A phenylalanine sits in the loop that begins the target chain, offering a binder a broad, greasy ring to lean on. The target is the nucleotidyltransferase substrate binding protein HI0074 from Cellulosilyticum, and its partner here is a helical minibinder of 63 residues.

Target sequence: METTFCREGKSLSYAELTQMLGNMIEKNILGELDQEALEKFYLRLFETTYAKIRDYLELKNYKVVNYRQGLLTASQVKLITKPEVWYEALERKNLIDQGKTTDHLRRFIIDTYYEEMRVLLSVLGEK

Starting binder: SSQEEMEELMREYLAELIRSAMRAGKSSEEILRVFRENYPELLEIVAELIEEAEAEEEEEAEQ

The predicted pose of the binder on its target:
Amino acid sequence: METTFCREGKSLSYAELTQMLGNMIEKNILGELDQEALEKFYLRLFETTYAKIRDYLELKNYKVVNYRQGLLTASQVKLITKPEVWYEALERKNLIDQGKTTDHLRRFIIDTYYEEMRVLLSVLGEK
Amino acid sequence: SSQEEMEELMREYLAELIRSAMRAGKSSEEILRVFRENYPELLEIVAELIEEAEAEEEEEAEQ
Repeated sequence: METTFCREGKSLSYAELTQMLGNMIEKNILGELDQEALEKFYLRLFETTYAKIRDYLELKNYKVVNYRQGLLTASQVKLITKPEVWYEALERKNLIDQGKTTDHLRRFIIDTYYEEMRVLLSVLGEK
Repeated sequence: SSQEEMEELMREYLAELIRSAMRAGKSSEEILRVFRENYPELLEIVAELIEEAEAEEEEEAEQ
């Protein structure tokens, strides 16, 4: 990485990065043009996070054949605790993939999805 | 690591914001001013991303 995210000469932690990103998304500093960037970011965020779920399940010898089945299995083995949030996350991803809008995406990311991601990373032992 | 992955995601988000702003006609000076006022800790990253986006525009214009 050419330049890192730092404050006062110290690399930002995962928690600090997510807090900064949430603030940036909420401020919407570039106006309506932020929506496209937000949607692309959300898709990458979902894919990156889901890959961790899939990799964990495959390491434990569970077969993963699609997004929905993987989330169900993850819930059954207690990797995730609020499957309804992840099903909503998947539905929002699918809408964006279809070129459709999804209401209140910023609120969902900031108020709901980030907390589920933090819980997942804690269960996986990641910092 | 999760921290490194989040940094990459944030960098990608910033890059897309900058490209969108430039397509909307904002100058590099305008973009830097917005970030200086709101996120001065990101100025170095934003400056790098602006240079990358300007290079992309120059390459496209030469084709």

Every structure and outcome below is computed, with nothing measured at the bench. Each candidate carries replacements in the binder and is compared with the parent, the best design up to that point.

## Trimming the third helix

Does Ile45Val leave the binder holding the target more or less tightly? Neither: predicted binding is about equal. Valine lies against the target's Thr3 and Phe5 just as isoleucine does, so the extra carbon seems dispensable. The parent stays.

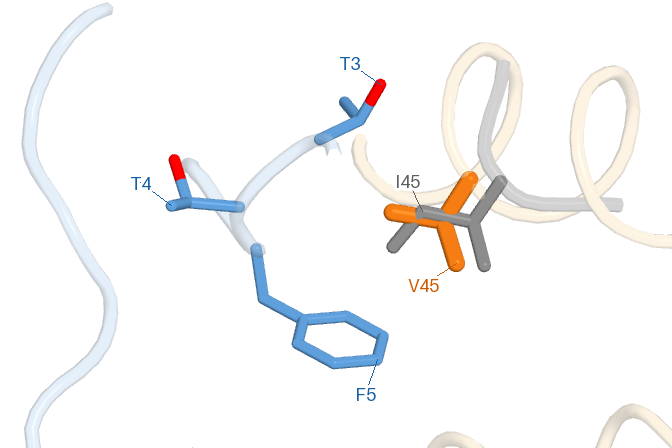
Ile45Val beside the target's Thr3, Thr4 and Phe5, with the old side chain gray, the new one orange and target residues blue. In every panel, a dashed line is a polar contact in that particular model; the text follows the consensus of the predictions, so the two can differ.

## Smaller side chains

What do Ser20Gly, Tyr39Gly and Glu44Ala do to affinity? Predicted affinity falls sharply, and the candidate, left without a reliable pose, is dropped. In the parent, Ser20 only grazes the target's Leu33, and Glu44 rests on its Thr3. Tyr39, in a binder loop, covers the target's Met24 and Ile29 and hydrogen bonds to Asn23 and nearby backbone. Losing that ring is the likeliest cause, though the replacements come together.

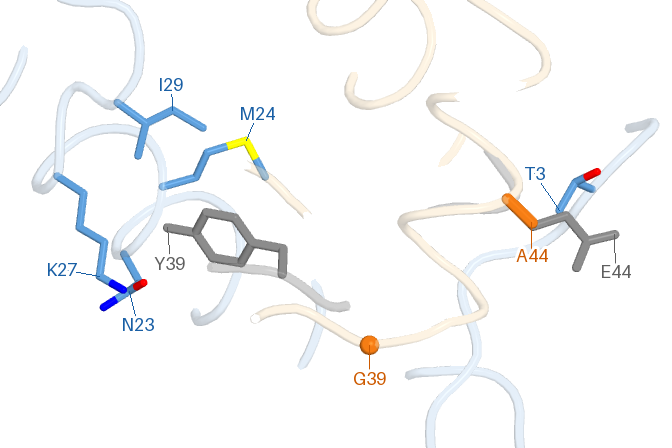
Tyr39Gly and Glu44Ala laid onto the parent's pose, near the target's Thr3, Asn23, Met24 and Ile29.

## A charge in the first helix

Would Leu17Lys strengthen the grip? Yes, it is predicted to, and this candidate becomes the parent. The leucine touches the target's Asp34 and Ala37. Lysine instead lays its carbon chain along Ile29, Leu30 and Leu33 and hydrogen bonds to the backbone of Ile29 and Gly31. It probably suits this target loop because it offers both a greasy stalk and a tip that can reach exposed carbonyls.

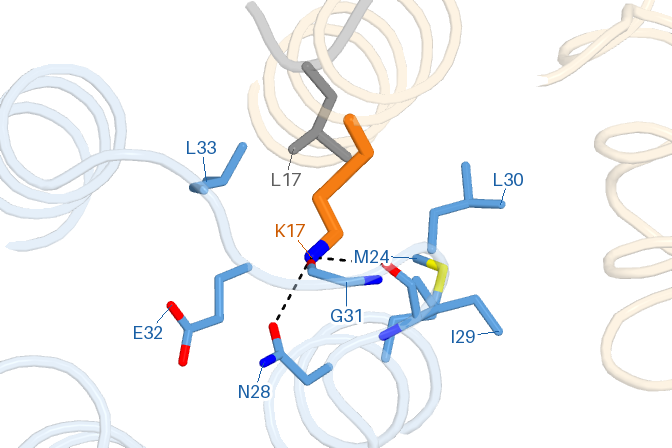
Leu17Lys beside the target loop from Asn28 to Leu33.

## Polar groups at positions 9 and 39

With Leu9Thr and Tyr39Lys, does the candidate bind better or worse than the parent? Much worse, by prediction, with no dependable pose, so neither is kept. In the parent, Leu9 meets the target's Leu45, while Tyr39 covers its Met20, Met24 and Ile29. Both replacements put polar groups at largely hydrophobic contacts, and either could be responsible.

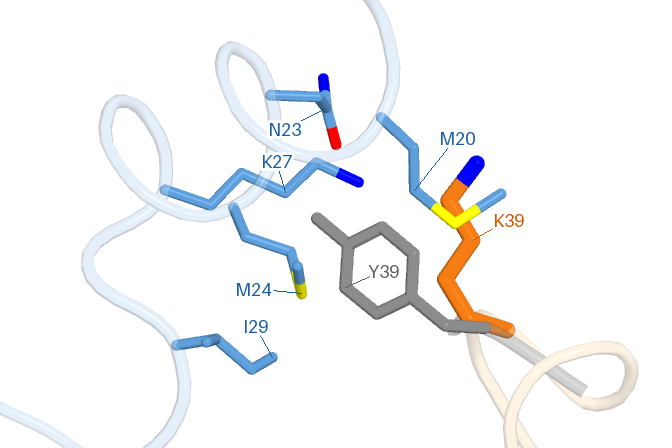
Tyr39Lys laid onto the parent's pose, near the target's Met20, Asn23, Met24 and Ile29.

## The first helix's glutamates

How does affinity respond to Glu5Asp, Glu12Gly and Glu16Leu? Predicted affinity rises, and all three carry forward. Asp5 keeps the salt bridge to the target's Lys52 and adds contact with Thr48. Gly12 gives up a salt bridge to the target's Arg44. Where Glu16 only brushes the target's Leu33 and Ala37, leucine settles against Ala37 and Phe41. That hydrophobic contact is a plausible source of the gain, but it is not tested alone.

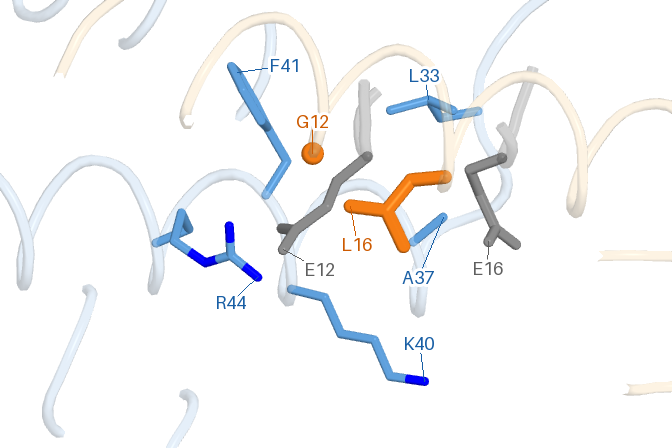
Glu16Leu and Glu12Gly near the target's Ala37, Lys40, Phe41 and Arg44.

## Positions 11 and 39

Would Arg11Asn with Tyr39Ile tighten the hold? No, the modelled grip weakens, and the parent stands. Arg11 lies on the target's Phe5, which asparagine hardly reaches. Ile39 still meets the target's Met20 and Met24, but loses tyrosine's hydrogen bonds and its contact with Ile29. The binder's Lys17 and Val34 also let go of Ile29, suggesting a looser fit along that loop.

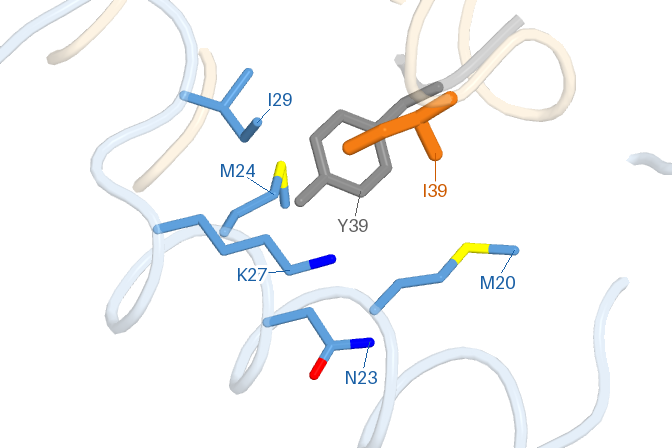
Tyr39Ile among the target's Met20, Asn23, Met24 and Ile29.

## Reversing a charge

Is the binder a stronger or weaker partner with Glu48Lys? Neither, as the two designs are predicted to bind about equally. In these models, neither side chain keeps a lasting contact with the target, so the charge of this third-helix residue appears to matter little. Glu48 stays.

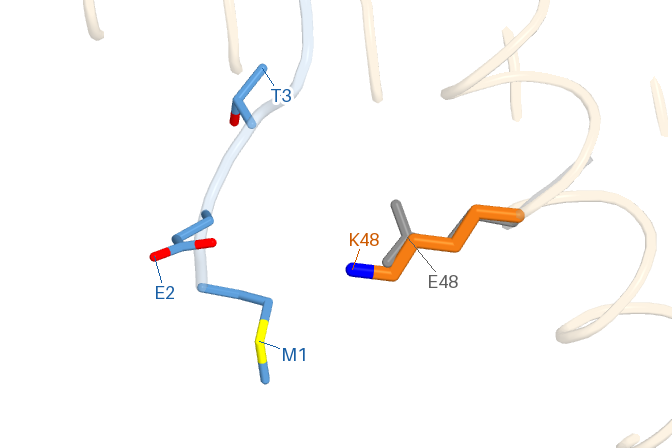
Glu48Lys near the target's Met1, Glu2 and Thr3.

## Added rings and a shorter acid

What is the effect of Leu16Phe, Val34Phe and Glu48Asp? There is no discernible change in predicted affinity, and the parent remains. Phe16 extends leucine's footprint to the target's Leu33, Lys40 and Arg44. Phe34 meets the target's Ile29 and Leu30, as valine does, and Asp48 hydrogen bonds to its Thr3. Meanwhile the binder's Ile31 loses touch with Leu30, so gains and losses may cancel.

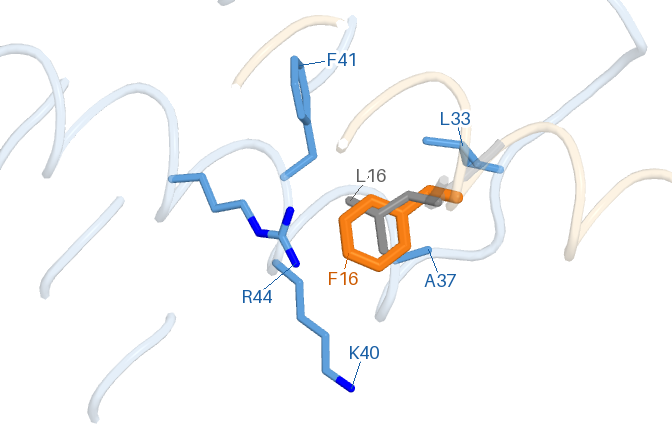
Leu16Phe beside the target's Leu33, Ala37, Lys40, Phe41 and Arg44.

## An aromatic at position 5

Would Asp5Tyr improve the grip? No, it weakens predicted binding and is set aside. Tyrosine hydrogen bonds to the target's Thr48, Thr49 and Leu45 backbone, and reaches Leu121, but it cannot form aspartate's salt bridge with Lys52. The charge pair appears to be worth more than the wider footprint.

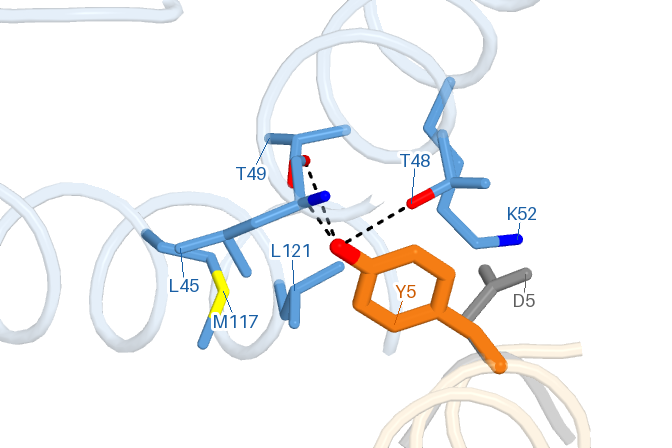
Asp5Tyr near the target's Leu45, Thr48, Thr49, Lys52 and Leu121.

## Shortening positions 3 and 10

Do Gln3Asn and Met10Val leave the binder holding on better or worse than the parent? Better, in the prediction, and this candidate is the new parent. Asn3 keeps the hydrogen bond to the target's Leu12 backbone and trades the one to Tyr14 for packing against Tyr14 and Leu17. Val10 retains only Phe5 and Leu21 from methionine's broad patch on the target.

Nearby, the binder's Asp5 gains a hydrogen bond to the target's Tyr14, and Leu9 reaches its Leu21. Shorter side chains may let the helix seat more snugly, though neither can take the credit alone.

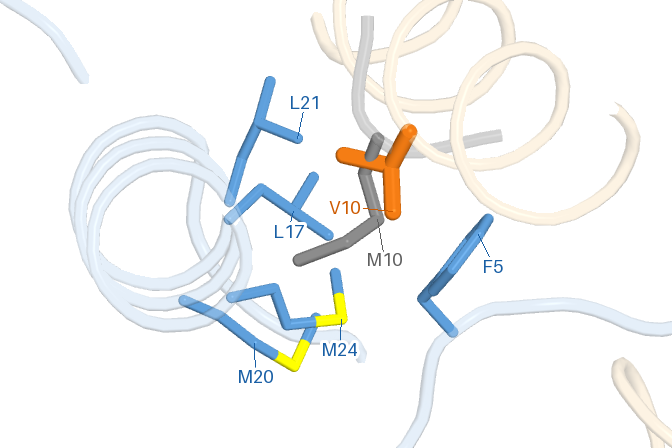
Met10Val among the target's Phe5, Leu17, Met20, Leu21 and Met24.

## Positions 11, 13 and 44

What happens to affinity with Arg11Glu, Tyr13Met and Glu44Trp? The predicted loss is large, and none is retained. Glu11 touches the target's Phe5 but lacks arginine's hydrogen bond to the Thr3 backbone. Met13 keeps tyrosine's target partners, Leu21, Met24, Ile25 and Phe41, and adds Leu33. Trp44 rests on the target's Thr4, and the binder's Asp5 loses its hold on Tyr14. These shifts do not readily explain so large a drop.

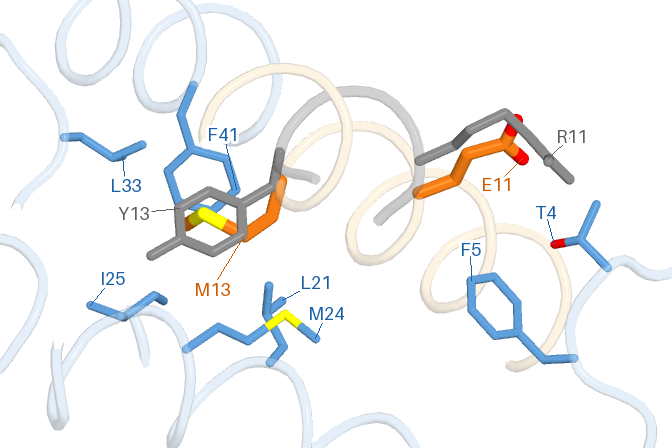
Tyr13Met and Arg11Glu near the target's Phe5, Leu21, Met24, Ile25 and Phe41.

## A larger ring in the loop

Would Tyr39Trp strengthen binding? No, predicted binding stays roughly where it is, and tyrosine is kept. Tryptophan covers the target's Met20, Met24 and Ile29 and also lies against Asn23 and Lys27, without tyrosine's hydrogen bonds. A broad aromatic face may be the main requirement, with extra packing making up for those bonds.

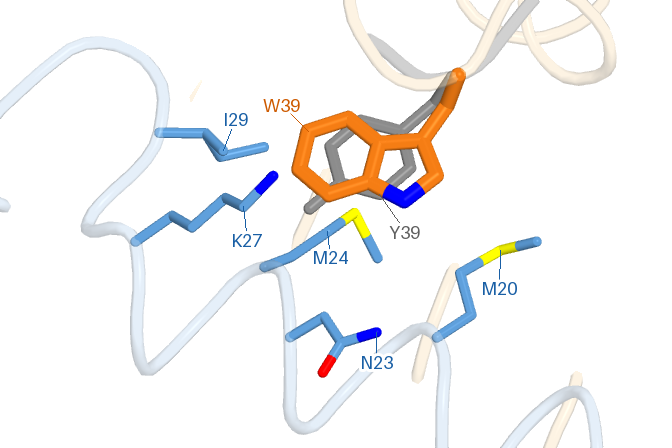
Tyr39Trp beside the target's Met20, Asn23, Met24, Lys27 and Ile29.

## Positions 11, 17 and 39

How does a candidate with Arg11Met, Lys17Tyr and Tyr39His compare with the parent? It is predicted to bind worse, so the parent holds. Met11 replaces a hydrogen bond to the target's Thr3 backbone with packing on Thr3 and Phe5. Tyr17 bonds to the target's Leu30 backbone but gives up lysine's bonds to Asn28, Ile29 and Gly31. His39 only skims the target's Met24 and Leu30. Any of these losses could contribute.

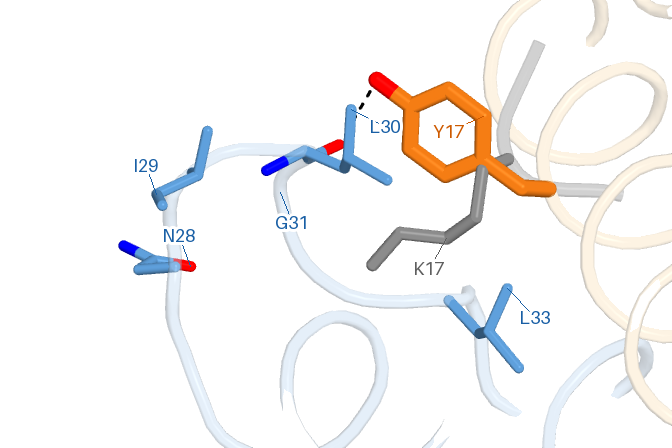
Lys17Tyr beside the target's Asn28, Ile29, Leu30, Gly31 and Leu33.

## Isoleucine on its own

What does Tyr39Ile alone do to affinity? Predicted affinity drops steeply, no trustworthy pose emerges, and the candidate is discarded. With nothing else changed, the loss belongs to this position. Isoleucine is hydrophobic, but its short, branched shape probably cannot span the target's Met20, Met24 and Ile29 as tyrosine and tryptophan do.

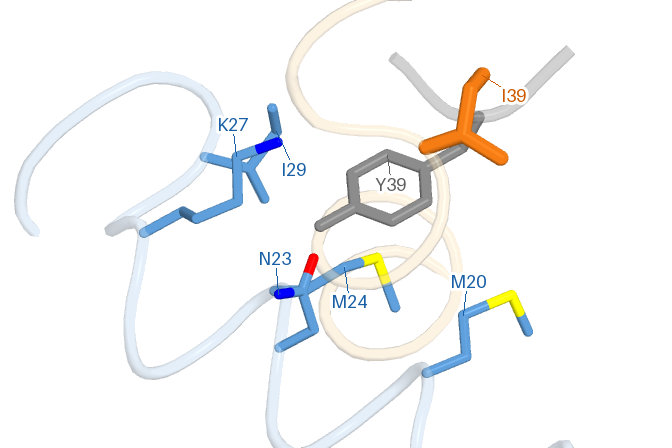
Tyr39Ile laid onto the parent's pose, near the target's Met20, Asn23, Met24 and Ile29.

## Arginine in the third helix

Would Glu48Arg firm up the grip? No, modelled binding is about unchanged, and the parent stays. Glu48 hydrogen bonds to the target's Thr3 in this parent, whereas arginine finds no stable partner. The binder's Arg11 and Ile45 lose Thr3 too, which suggests that these contacts contribute little.

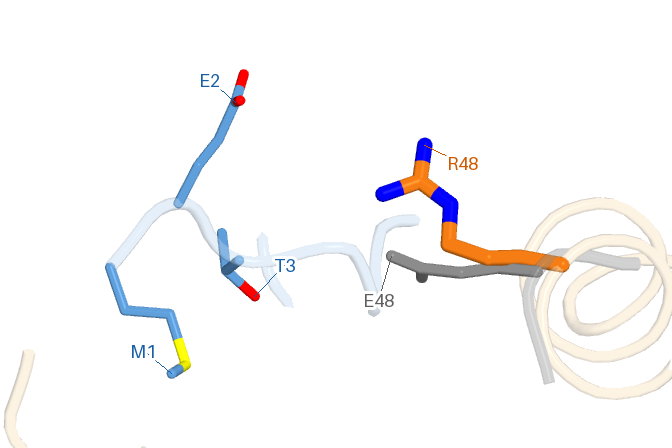
Glu48Arg near the target's Met1, Glu2 and Thr3.

## Leucines in the first helix

With Met6Leu and Lys17Leu, does the binder hold the target better or worse? Worse, the prediction says, and neither is adopted. Leu6 keeps methionine's contacts with the target's Tyr14 and Leu17 and adds Thr18. At binder position 17, leucine still touches the target's Leu30 and Leu33 but cannot hydrogen bond to that loop through its side chain. This is the likelier cause, since the opposite replacement alone improves predicted binding.

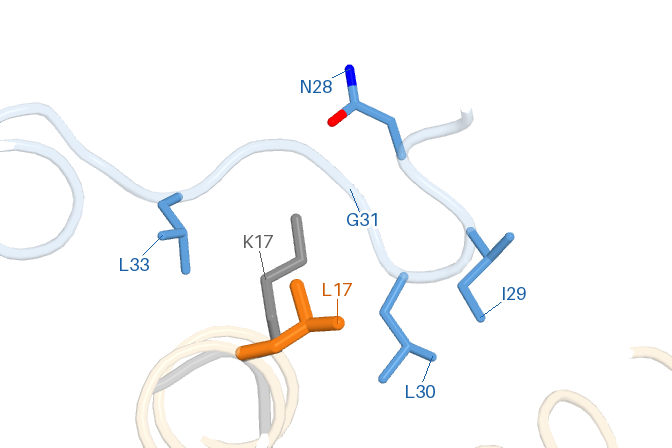
Lys17Leu beside the target's Asn28, Ile29, Leu30, Gly31 and Leu33.

## What this target wants

The best design carries Gln3Asn, Glu5Asp, Met10Val, Glu12Gly, Glu16Leu and Leu17Lys, and is predicted to bind far better than the start.

Final binder: SSNEDMEELVRGYLALKIRSAMRAGKSSEEILRVFRENYPELLEIVAELIEEAEAEEEEEAEQ

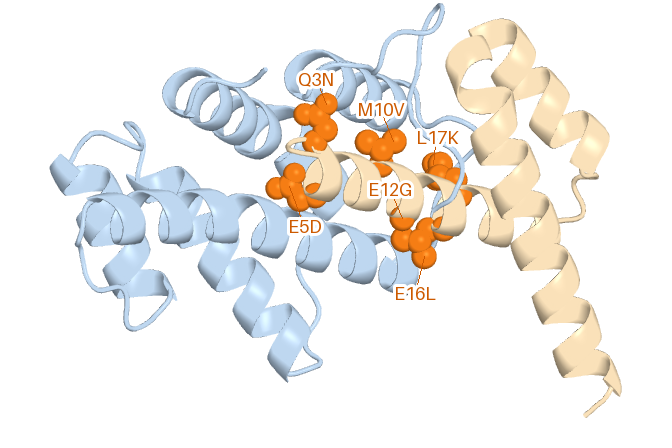
The whole final complex, with the target pale blue, the binder pale orange and side chains that differ from the start as orange spheres.

The predictions favor a large aromatic, tyrosine or tryptophan, at binder position 39, over the target's Met20, Met24 and Ile29. They favor lysine at 17, to hydrogen bond with the target loop from Asn28 to Gly31, and an acid at 5, facing the target's Lys52.

Between these anchors, the binder's Leu9, Val10, Tyr13 and Leu16 cover the hydrophobic surface formed by the target's Phe5, Leu21, Met24 and Phe41, while Asn3 and Met6 meet its Tyr14. The evidence for these comes from contacts and grouped replacements, so it is less firm. Binder position 45 accepts valine, and 48 tolerates either charge.

The models argue against isoleucine at 39, leucine at 17 and tyrosine at 5. Glycine, lysine and histidine at 39 also appear only in candidates predicted to bind worse. Extra bulk is no sure gain: the predictions favor keeping the loop's aromatic ring, the lysine's hydrogen bonds and the acid's salt bridge over simply touching more of the target.